Q: What is the target, and where is the site?

A: It is a UPF0033 domain-containing protein from unclassified Desulfobacteraceae, possibly just one domain. The site is mostly helical, with some loop residues.

Q: The target sequence is MKRLEDAEKKSDRVLDLRGWSCPWCILKAKSLLLRMSKGQILEVLSTDPEAQINFPLILKKSKDRVIKVEQHKEYFHLFLLRG

The starting binder, a nanobody, is QVQLVESGGGLVQAGGSLRLSCAASGNLLIGYVMGWYRQTPGSQRELVATIKYIGNRFAGNTNYVDSVKGRFTISGDNAKNTVYLQMSSLKPEDTAVYYCNLDQFDMETEERYNYWGQGTQVTVSS

Computed backbone of the complex, before any changes:
């Protein structure tokens, strides 16, 4: 029986940065992401609206990228792929 | 090690303008915050303005203390790793020593490192 889990990606690591501001939040997340294996996904919880703008900027020099953003009422999830 | 070199202070009459500069050199990392603080004798050092450096450029995300909004503008020159404080409509209460600050995050140690310039005097006469 095929598992439906292949249709939904799970994060490999979760980093809670709610209450953190840029640039510290994105730098902390990038530090963890660099220690992860290629193809792994880091889920970041954030309350700083600048994070959505600044994550692509800090990642553009690497193969890492933002693959998904999920907005919730008071915070959002960013899903970062280790490239 | 990071070095900060400030310039542009001096004596100016009320209503006048000055432009402060702070050139950063040394081991600059991929993300940092630069800013200006000021201090009068007997008081704590006060934040004046900050600007963020992200993704090889000053990002234009700036913050100001309320007392200088509309009068002071912080900006950066990406090629020179230099920030400026354009000070306009100066008042005697702006008289202080102005210090440049750089705060950066080292991804290997996961610690923030903070550097200060030597300060430059701004004196506004009435």
């Amino acid at each position: 029986m095929k598992r439906l889990e292949d249709a939904e990606k799970k994060s490999d690591r979760v980093l809670d940065l709610r209450g953190w501001s840029c640039p510290w939040c994105i730098l902390k997340a990038k530090s963890l992401l660099l220690r992860m294996s290629k193809g792994q996904i880091l889920e970041v919880l954030s309350t700083d609206p600048e994070a959505q703008i600044n994550f692509p900027l800090i990642l553009k020099k690497s193969k890492d990228r933002v693959i998904k953003v999920e907005q919730h009422k008071e915070y959002f999830h960013l899903f970062l792929l280790r490239g | 090690q990071v070095q900060l070199v400030e310039s542009g202070g001096g004596l100016v009459q009320a209503g006048g303008s000055l432009r402060l500069s702070c050139a950063a050199s040394g081991n600059l990392l991929i993300g940092y915050v630069m800013g200006w603080y000021r201090q009068t004798p007997g008081s704590q050092r006060e934040l004046v303005a900050t600007i963020k450096y992200i993704g090889n450029r000053f990002a234009g995300n700036t913050n100001y203390v309320d007392s200088v909004k509309g009068r002071f503008t912080i900006s950066g020159d990406n090629a020179k790793n230099t920030v400026y404080l354009q000070m306009s409509s100066l008042k005697p209460e702006d008289t202080a020593v102005y210090y440049c600050n750089l705060d950066q995050f080292d991804m290997e140690t996961e610690e923030r490192y903070n550097y200060w310039g030597q300060g430059t005097q701004v004196t506004v006469s009435s």

How should I read the results?

A: All structures and binding effects are model predictions, untested by experiment. Numbering is sequential along each chain, with no antibody scheme. Substitutions are always in the binder, and each mutant is built on and compared with the running best.

Q: What does Arg57Phe/Phe105Asn do?

A: The modelled interaction gets much weaker, and no reliable pose emerges. Originally Arg57 lies against target Leu57, and CDR3's Phe105 against target Trp24, Leu27 and Lys28. Small, polar asparagine probably covers that greasy patch poorly.

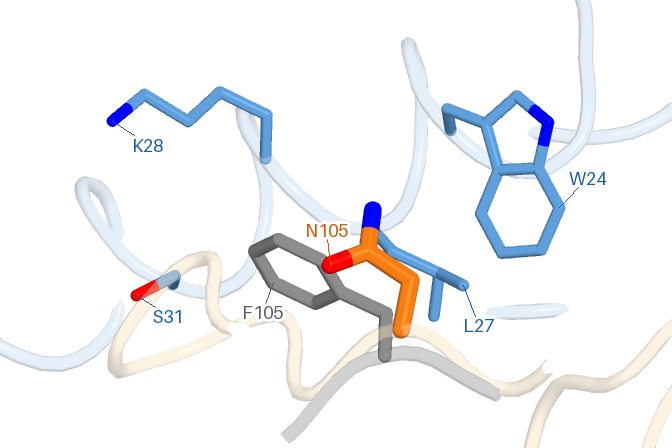
Phe105Asn overlaid on the earlier pose near Trp24, Leu27 and Lys28, with the old side chain gray, the new orange and target residues blue. Dashes in these pictures mark polar contacts in a single prediction; a bond that most other predictions lack is treated as absent in the text.

Q: And Glu110Ser/Arg112Leu, in CDR3?

A: This mutant is far less likely to bind, by the model, and cannot be placed confidently. Serine cannot reproduce Glu110's salt bridges to target Lys28 and Arg35, while leucine replaces an arginine resting on target Trp24. Either could matter.

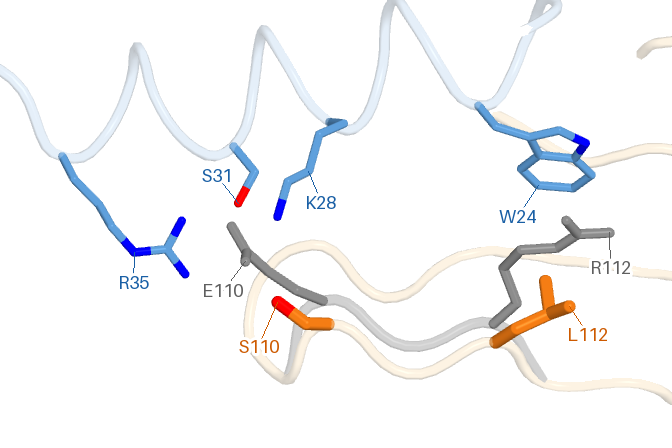
Glu110Ser/Arg112Leu overlaid on the earlier pose, with target Trp24, Lys28 and Arg35.

Q: What about Gly31Val/Ile54Leu/Arg112Asp?

A: The modelled interaction weakens sharply, leaving the pose uncertain. Gly31 only grazes target Leu27, Ile54 meets target Pro23, Ile26 and Asn54, and Arg112 meets Trp24. Added bulk, altered branching and reversed charge are all possible causes.

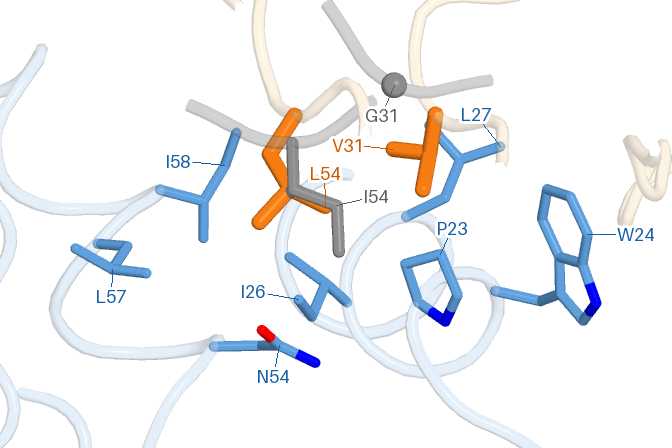
Ile54Leu and Gly31Val beside target Pro23, Ile26, Leu27 and Asn54.

Q: How does Gly31Ala/Asn56Glu/Tyr113Ile fare?

A: It is more likely to bind, by the model, and becomes the running best. Alanine's methyl settles against target Leu27, and CDR2's Glu56 forms a salt bridge with target Lys61 where asparagine had no lasting contact. Both plausibly help, although Ile54 loses target Ile26. Position 113 stays off the interface.

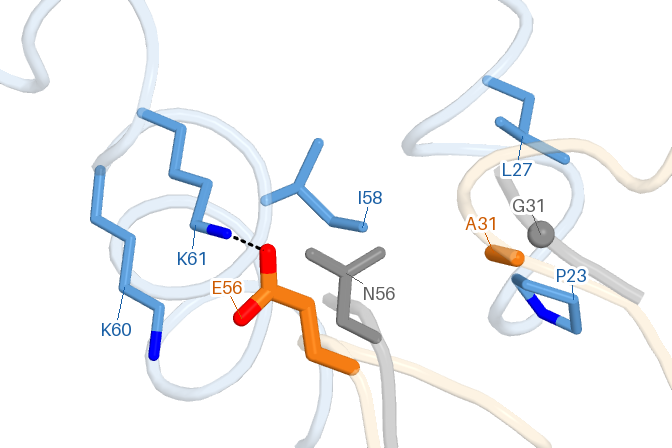
Gly31Ala and Asn56Glu with target Leu27 and Lys61.

Q: What comes of Phe105Trp/Met107Leu?

A: The modelled interaction gets stronger, and both are kept. Tryptophan retains phenylalanine's partners, reaches target Trp20 and hydrogen-bonds to target Ser31, suggesting its larger ring and NH suit this patch. Leu107 keeps methionine's contacts with target Lys30 and Leu34 and its backbone bond to Ser31. Glu110 loses its own Ser31 hydrogen bond.

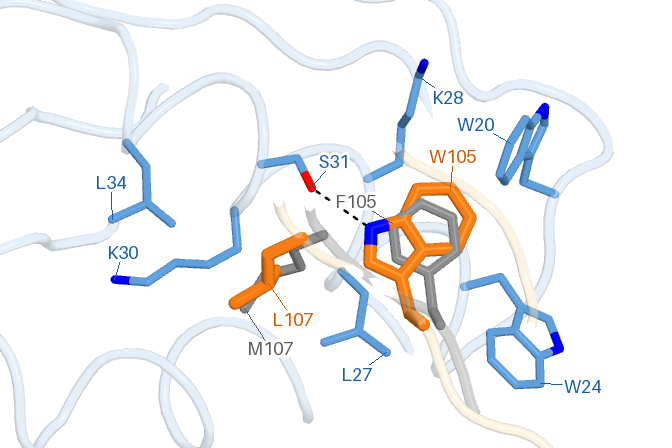
Met107Leu and Phe105Trp among target Trp20, Trp24, Ser31 and Leu34.

Q: And Ile30Gly/Tyr32Gln/Leu107Ile?

A: Binding becomes far less likely, by the model, with no dependable pose. Glycine removes the side chain touching target Ile58, and isoleucine changes the shape presented to Lys30 and Leu34, so hydrophobic fit may suffer. Tyr32 only brushes target Pro23.

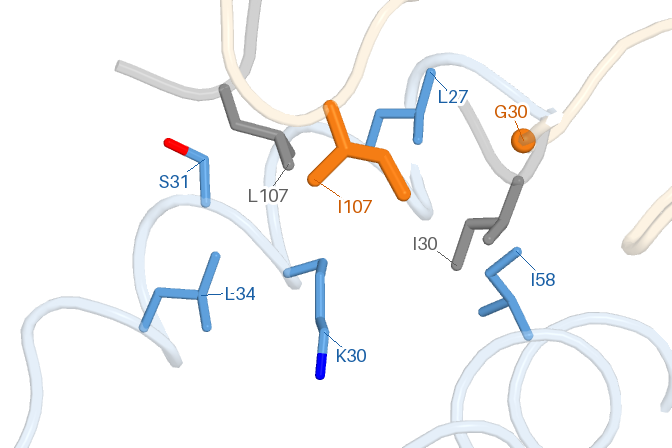
Leu107Ile and Ile30Gly near target Lys30, Leu34 and Ile58.

Q: What happens with Ile30Leu/Asp106Ser/Glu110Met?

A: The modelled interaction is much weaker, and the placement unresolved. Ile30 contacts target Ile58, and Asp106 hardly reaches Ser31. The clearest chemical loss is Glu110's charge, since methionine cannot form salt bridges with Lys28 and Arg35.

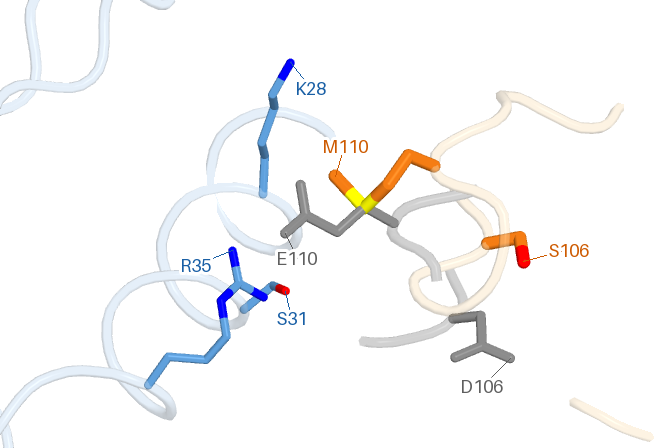
Glu110Met and Asp106Ser by target Lys28, Ser31 and Arg35.

Q: How about Ala31Leu/Glu56Asp/Arg112Val?

A: By the model, it is much less likely to bind, and no convincing pose appears. Leucine may overfill alanine's space beside target Leu27, aspartate may fall short of Lys61, and valine lacks arginine's reach toward Trp24.

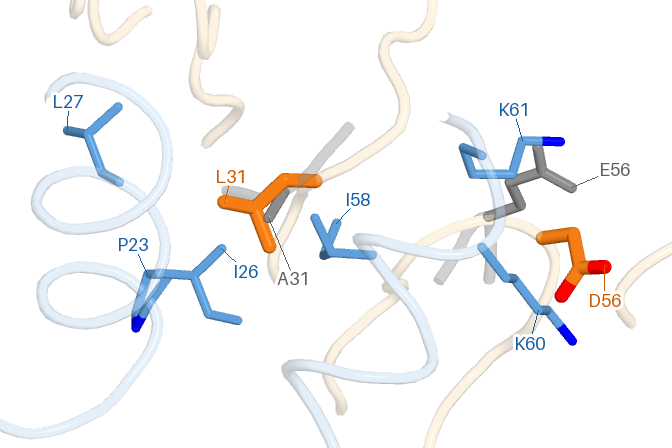
Ala31Leu and Glu56Asp near target Leu27 and Lys61.

Q: What does Leu29Pro/Tyr32Phe do in CDR1?

A: It strengthens the modelled interaction and becomes the running best. Neither new residue holds a target contact, and Tyr32's faint touch on Pro23 disappears, so direct contacts do not explain this. Binder Ile30 and Leu107 now both meet target Leu27, perhaps because proline reshapes the loop.

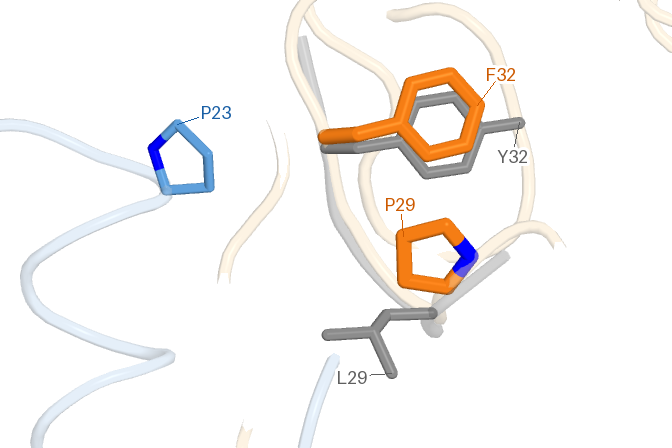
Tyr32Phe and Leu29Pro with target Pro23.

Q: And Phe32Val/Lys52Phe?

A: The modelled interaction weakens greatly. Lys52's salt bridge to target Glu50 and hydrogen bond to the Cys22 backbone give way to ring contacts with Cys22 and Pro23, and Val32 skims Pro23. CDR2 gains bonds to target Lys60, but Ile30 leaves Leu27 and Trp105 loses its Ser31 bond, suggesting a shifted fit.

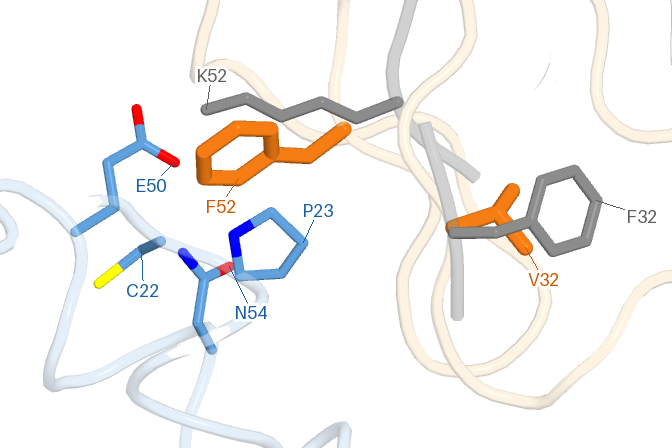
Lys52Phe and Phe32Val around target Cys22, Pro23 and Glu50.

Q: What about Glu110Leu/Arg112Met?

A: This one is far less likely to bind, by the model. Met112 still rests on target Trp24, but Leu110 merely leans on Arg35, with the salt bridges gone, and Leu107 loses its backbone bond to Ser31. The missing negative charge is the likeliest cause.

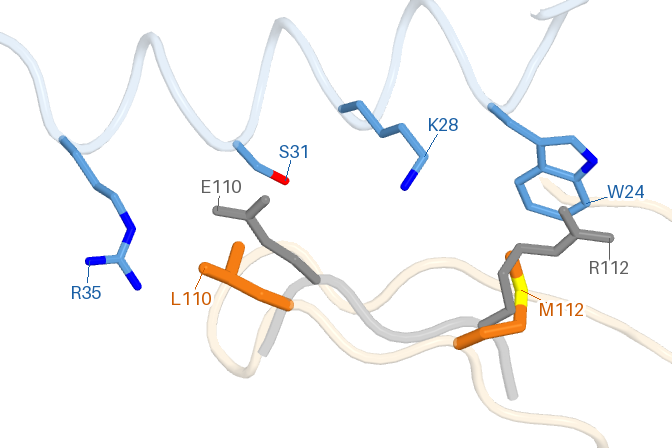
Glu110Leu/Arg112Met facing target Trp24, Lys28 and Arg35.

Q: How does Ala31Leu/Phe32Trp/Leu107Ile turn out?

A: A much weaker modelled interaction results, without a trustworthy pose. Ala31 and Leu107 both touch target Leu27, so enlarging one and reshaping the other could disturb that packing. Phe32 has no steady partner to lose.

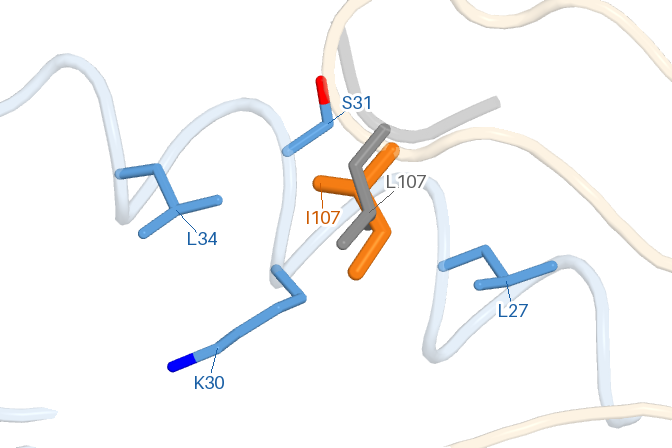
Leu107Ile beside target Leu27, Lys30 and Leu34.

Q: And Ala31Leu/Ile54Val/Gly55Ser?

A: The model makes binding far less likely and settles on no pose. Besides possible crowding at 31, valine trims a side chain touching target Pro23, Asn54 and Ile58. Serine may constrain the backbone where Gly55 passes target Leu57.

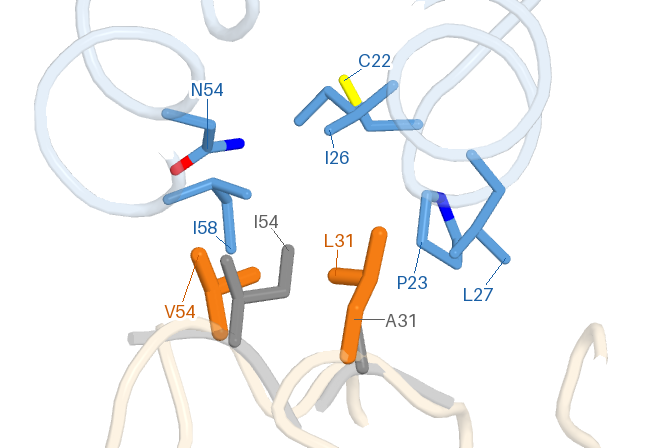
Ala31Leu and Ile54Val near target Pro23, Leu27, Asn54 and Ile58.

Q: What follows from Ala31Val/Leu107Ile/Glu108Ile?

A: The modelled interaction gets far weaker. Val31 adds target Pro23 and Ile58 to alanine's Leu27 contact, and Ile107 keeps leucine's partners. However, position 108 loses its backbone bond to target Arg35, Ile30 leaves Leu27, and Trp105 loses its Ser31 bond. Extra contacts need not mean a better fit.

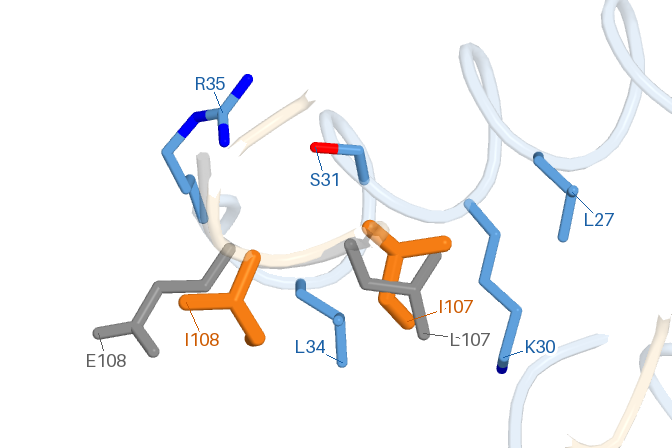
Leu107Ile and Glu108Ile along target Ser31, Leu34 and Arg35.

Q: What about Ala31Gly/Trp105Phe/Glu110Asp?

A: It is less likely to bind, by the model. Asp110 preserves the salt bridges to target Lys28 and Arg35, but glycine nearly lets go of Leu27, and phenylalanine gives up Trp20 and the Ser31 hydrogen bond. Those reversions probably account for the decline.

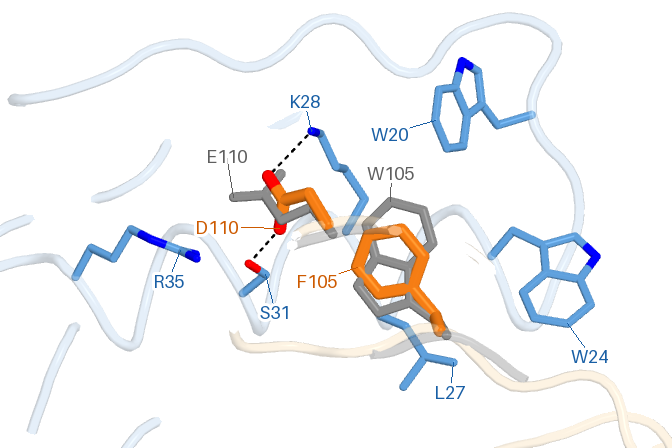
Trp105Phe and Glu110Asp with target Trp20, Lys28, Ser31 and Arg35.

Q: And Ile30Tyr/Asp106Leu/Glu110Tyr?

A: The modelled interaction weakens markedly, and the pose is undetermined. Tyrosine may be too large for Ile30's place against target Leu27 and Ile58, and at 110 it removes the charge serving Lys28 and Arg35. Asp106 has little contact to lose.

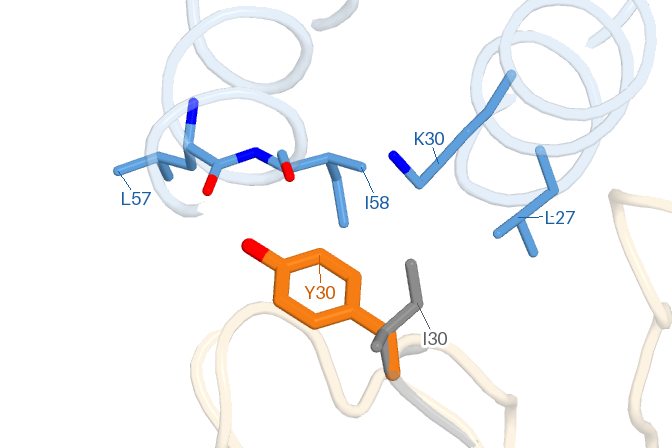
Ile30Tyr overlaid on the earlier pose, near target Leu27 and Ile58.

Q: What does Lys52Leu/Gln104Met do?

A: The modelled interaction is essentially unchanged, and the running best stays. Leu52 trades lysine's bonds to target Cys22 and Glu50 for contact with Pro23, while position 104 still just grazes Trp24. Lysine's bonds therefore look dispensable, and their loss alone probably does not explain Phe32Val/Lys52Phe.

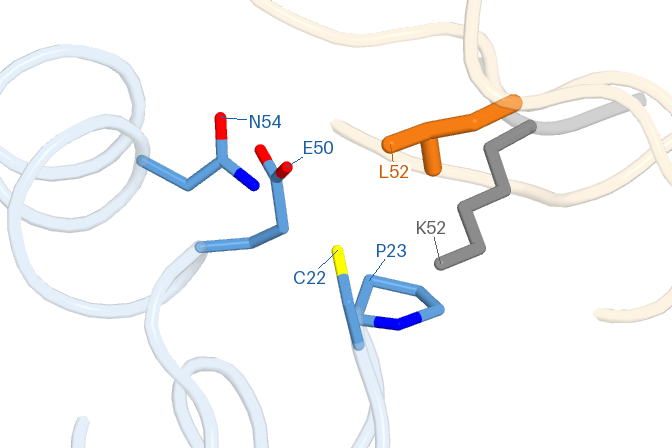
Lys52Leu by target Cys22, Pro23 and Glu50.

Q: How does Ala31Leu/Trp105Tyr fare?

A: Binding is much less likely, by the model, with no credible pose. Tyrosine may not reproduce tryptophan's contacts with target Trp20 and Ser31. Yet every mutant carrying Leu31 fares badly, so crowding near target Leu27 could suffice.

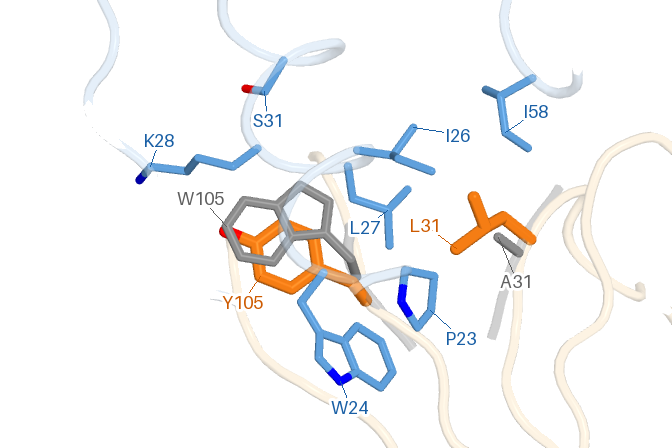
Trp105Tyr and Ala31Leu near target Trp24, Leu27 and Ser31.

Q: Which design is best overall?

A: The one carrying Leu29Pro/Gly31Ala/Tyr32Phe/Asn56Glu/Phe105Trp/Met107Leu/Tyr113Ile. By the model it is far more likely to bind than the start, though its interface is predicted with only moderate confidence.

Its sequence is QVQLVESGGGLVQAGGSLRLSCAASGNLPIAFVMGWYRQTPGSQRELVATIKYIGERFAGNTNYVDSVKGRFTISGDNAKNTVYLQMSSLKPEDTAVYYCNLDQWDLETEERINYWGQGTQVTVSS

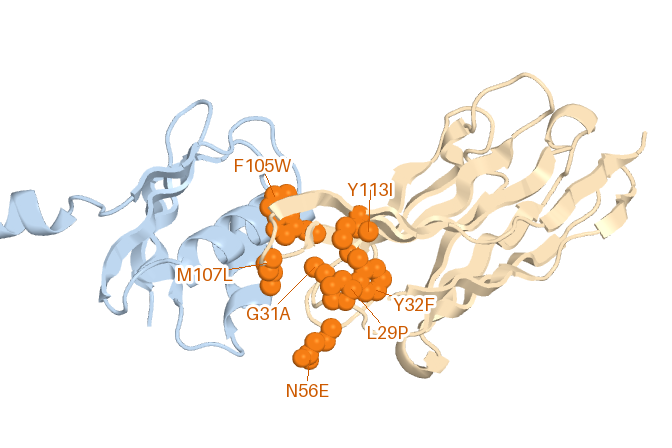
The final complex, with the target pale blue, the binder pale orange and changed side chains as orange spheres.

Q: What does this target want from a binder?

A: The predictions favor hydrophobic cover around target Trp24 and Leu27, flanked by acidic residues. On the binder, that means tryptophan at 105, leucine at 107, alanine at 31, isoleucines at 30 and 54, and Val33 and Arg112 against Trp24. An acid at 110 pairs with target Lys28 and Arg35, and Glu56 with Lys61. Pro29 and Phe32 may help indirectly, while position 52 appears to accept lysine or leucine.

The predictions disfavor anything larger than alanine at 31, an uncharged residue at 110, isoleucine at 107, and replacing Ile30, Ile54 or Arg112. Every substitution comes with others, so these individual preferences remain inferences.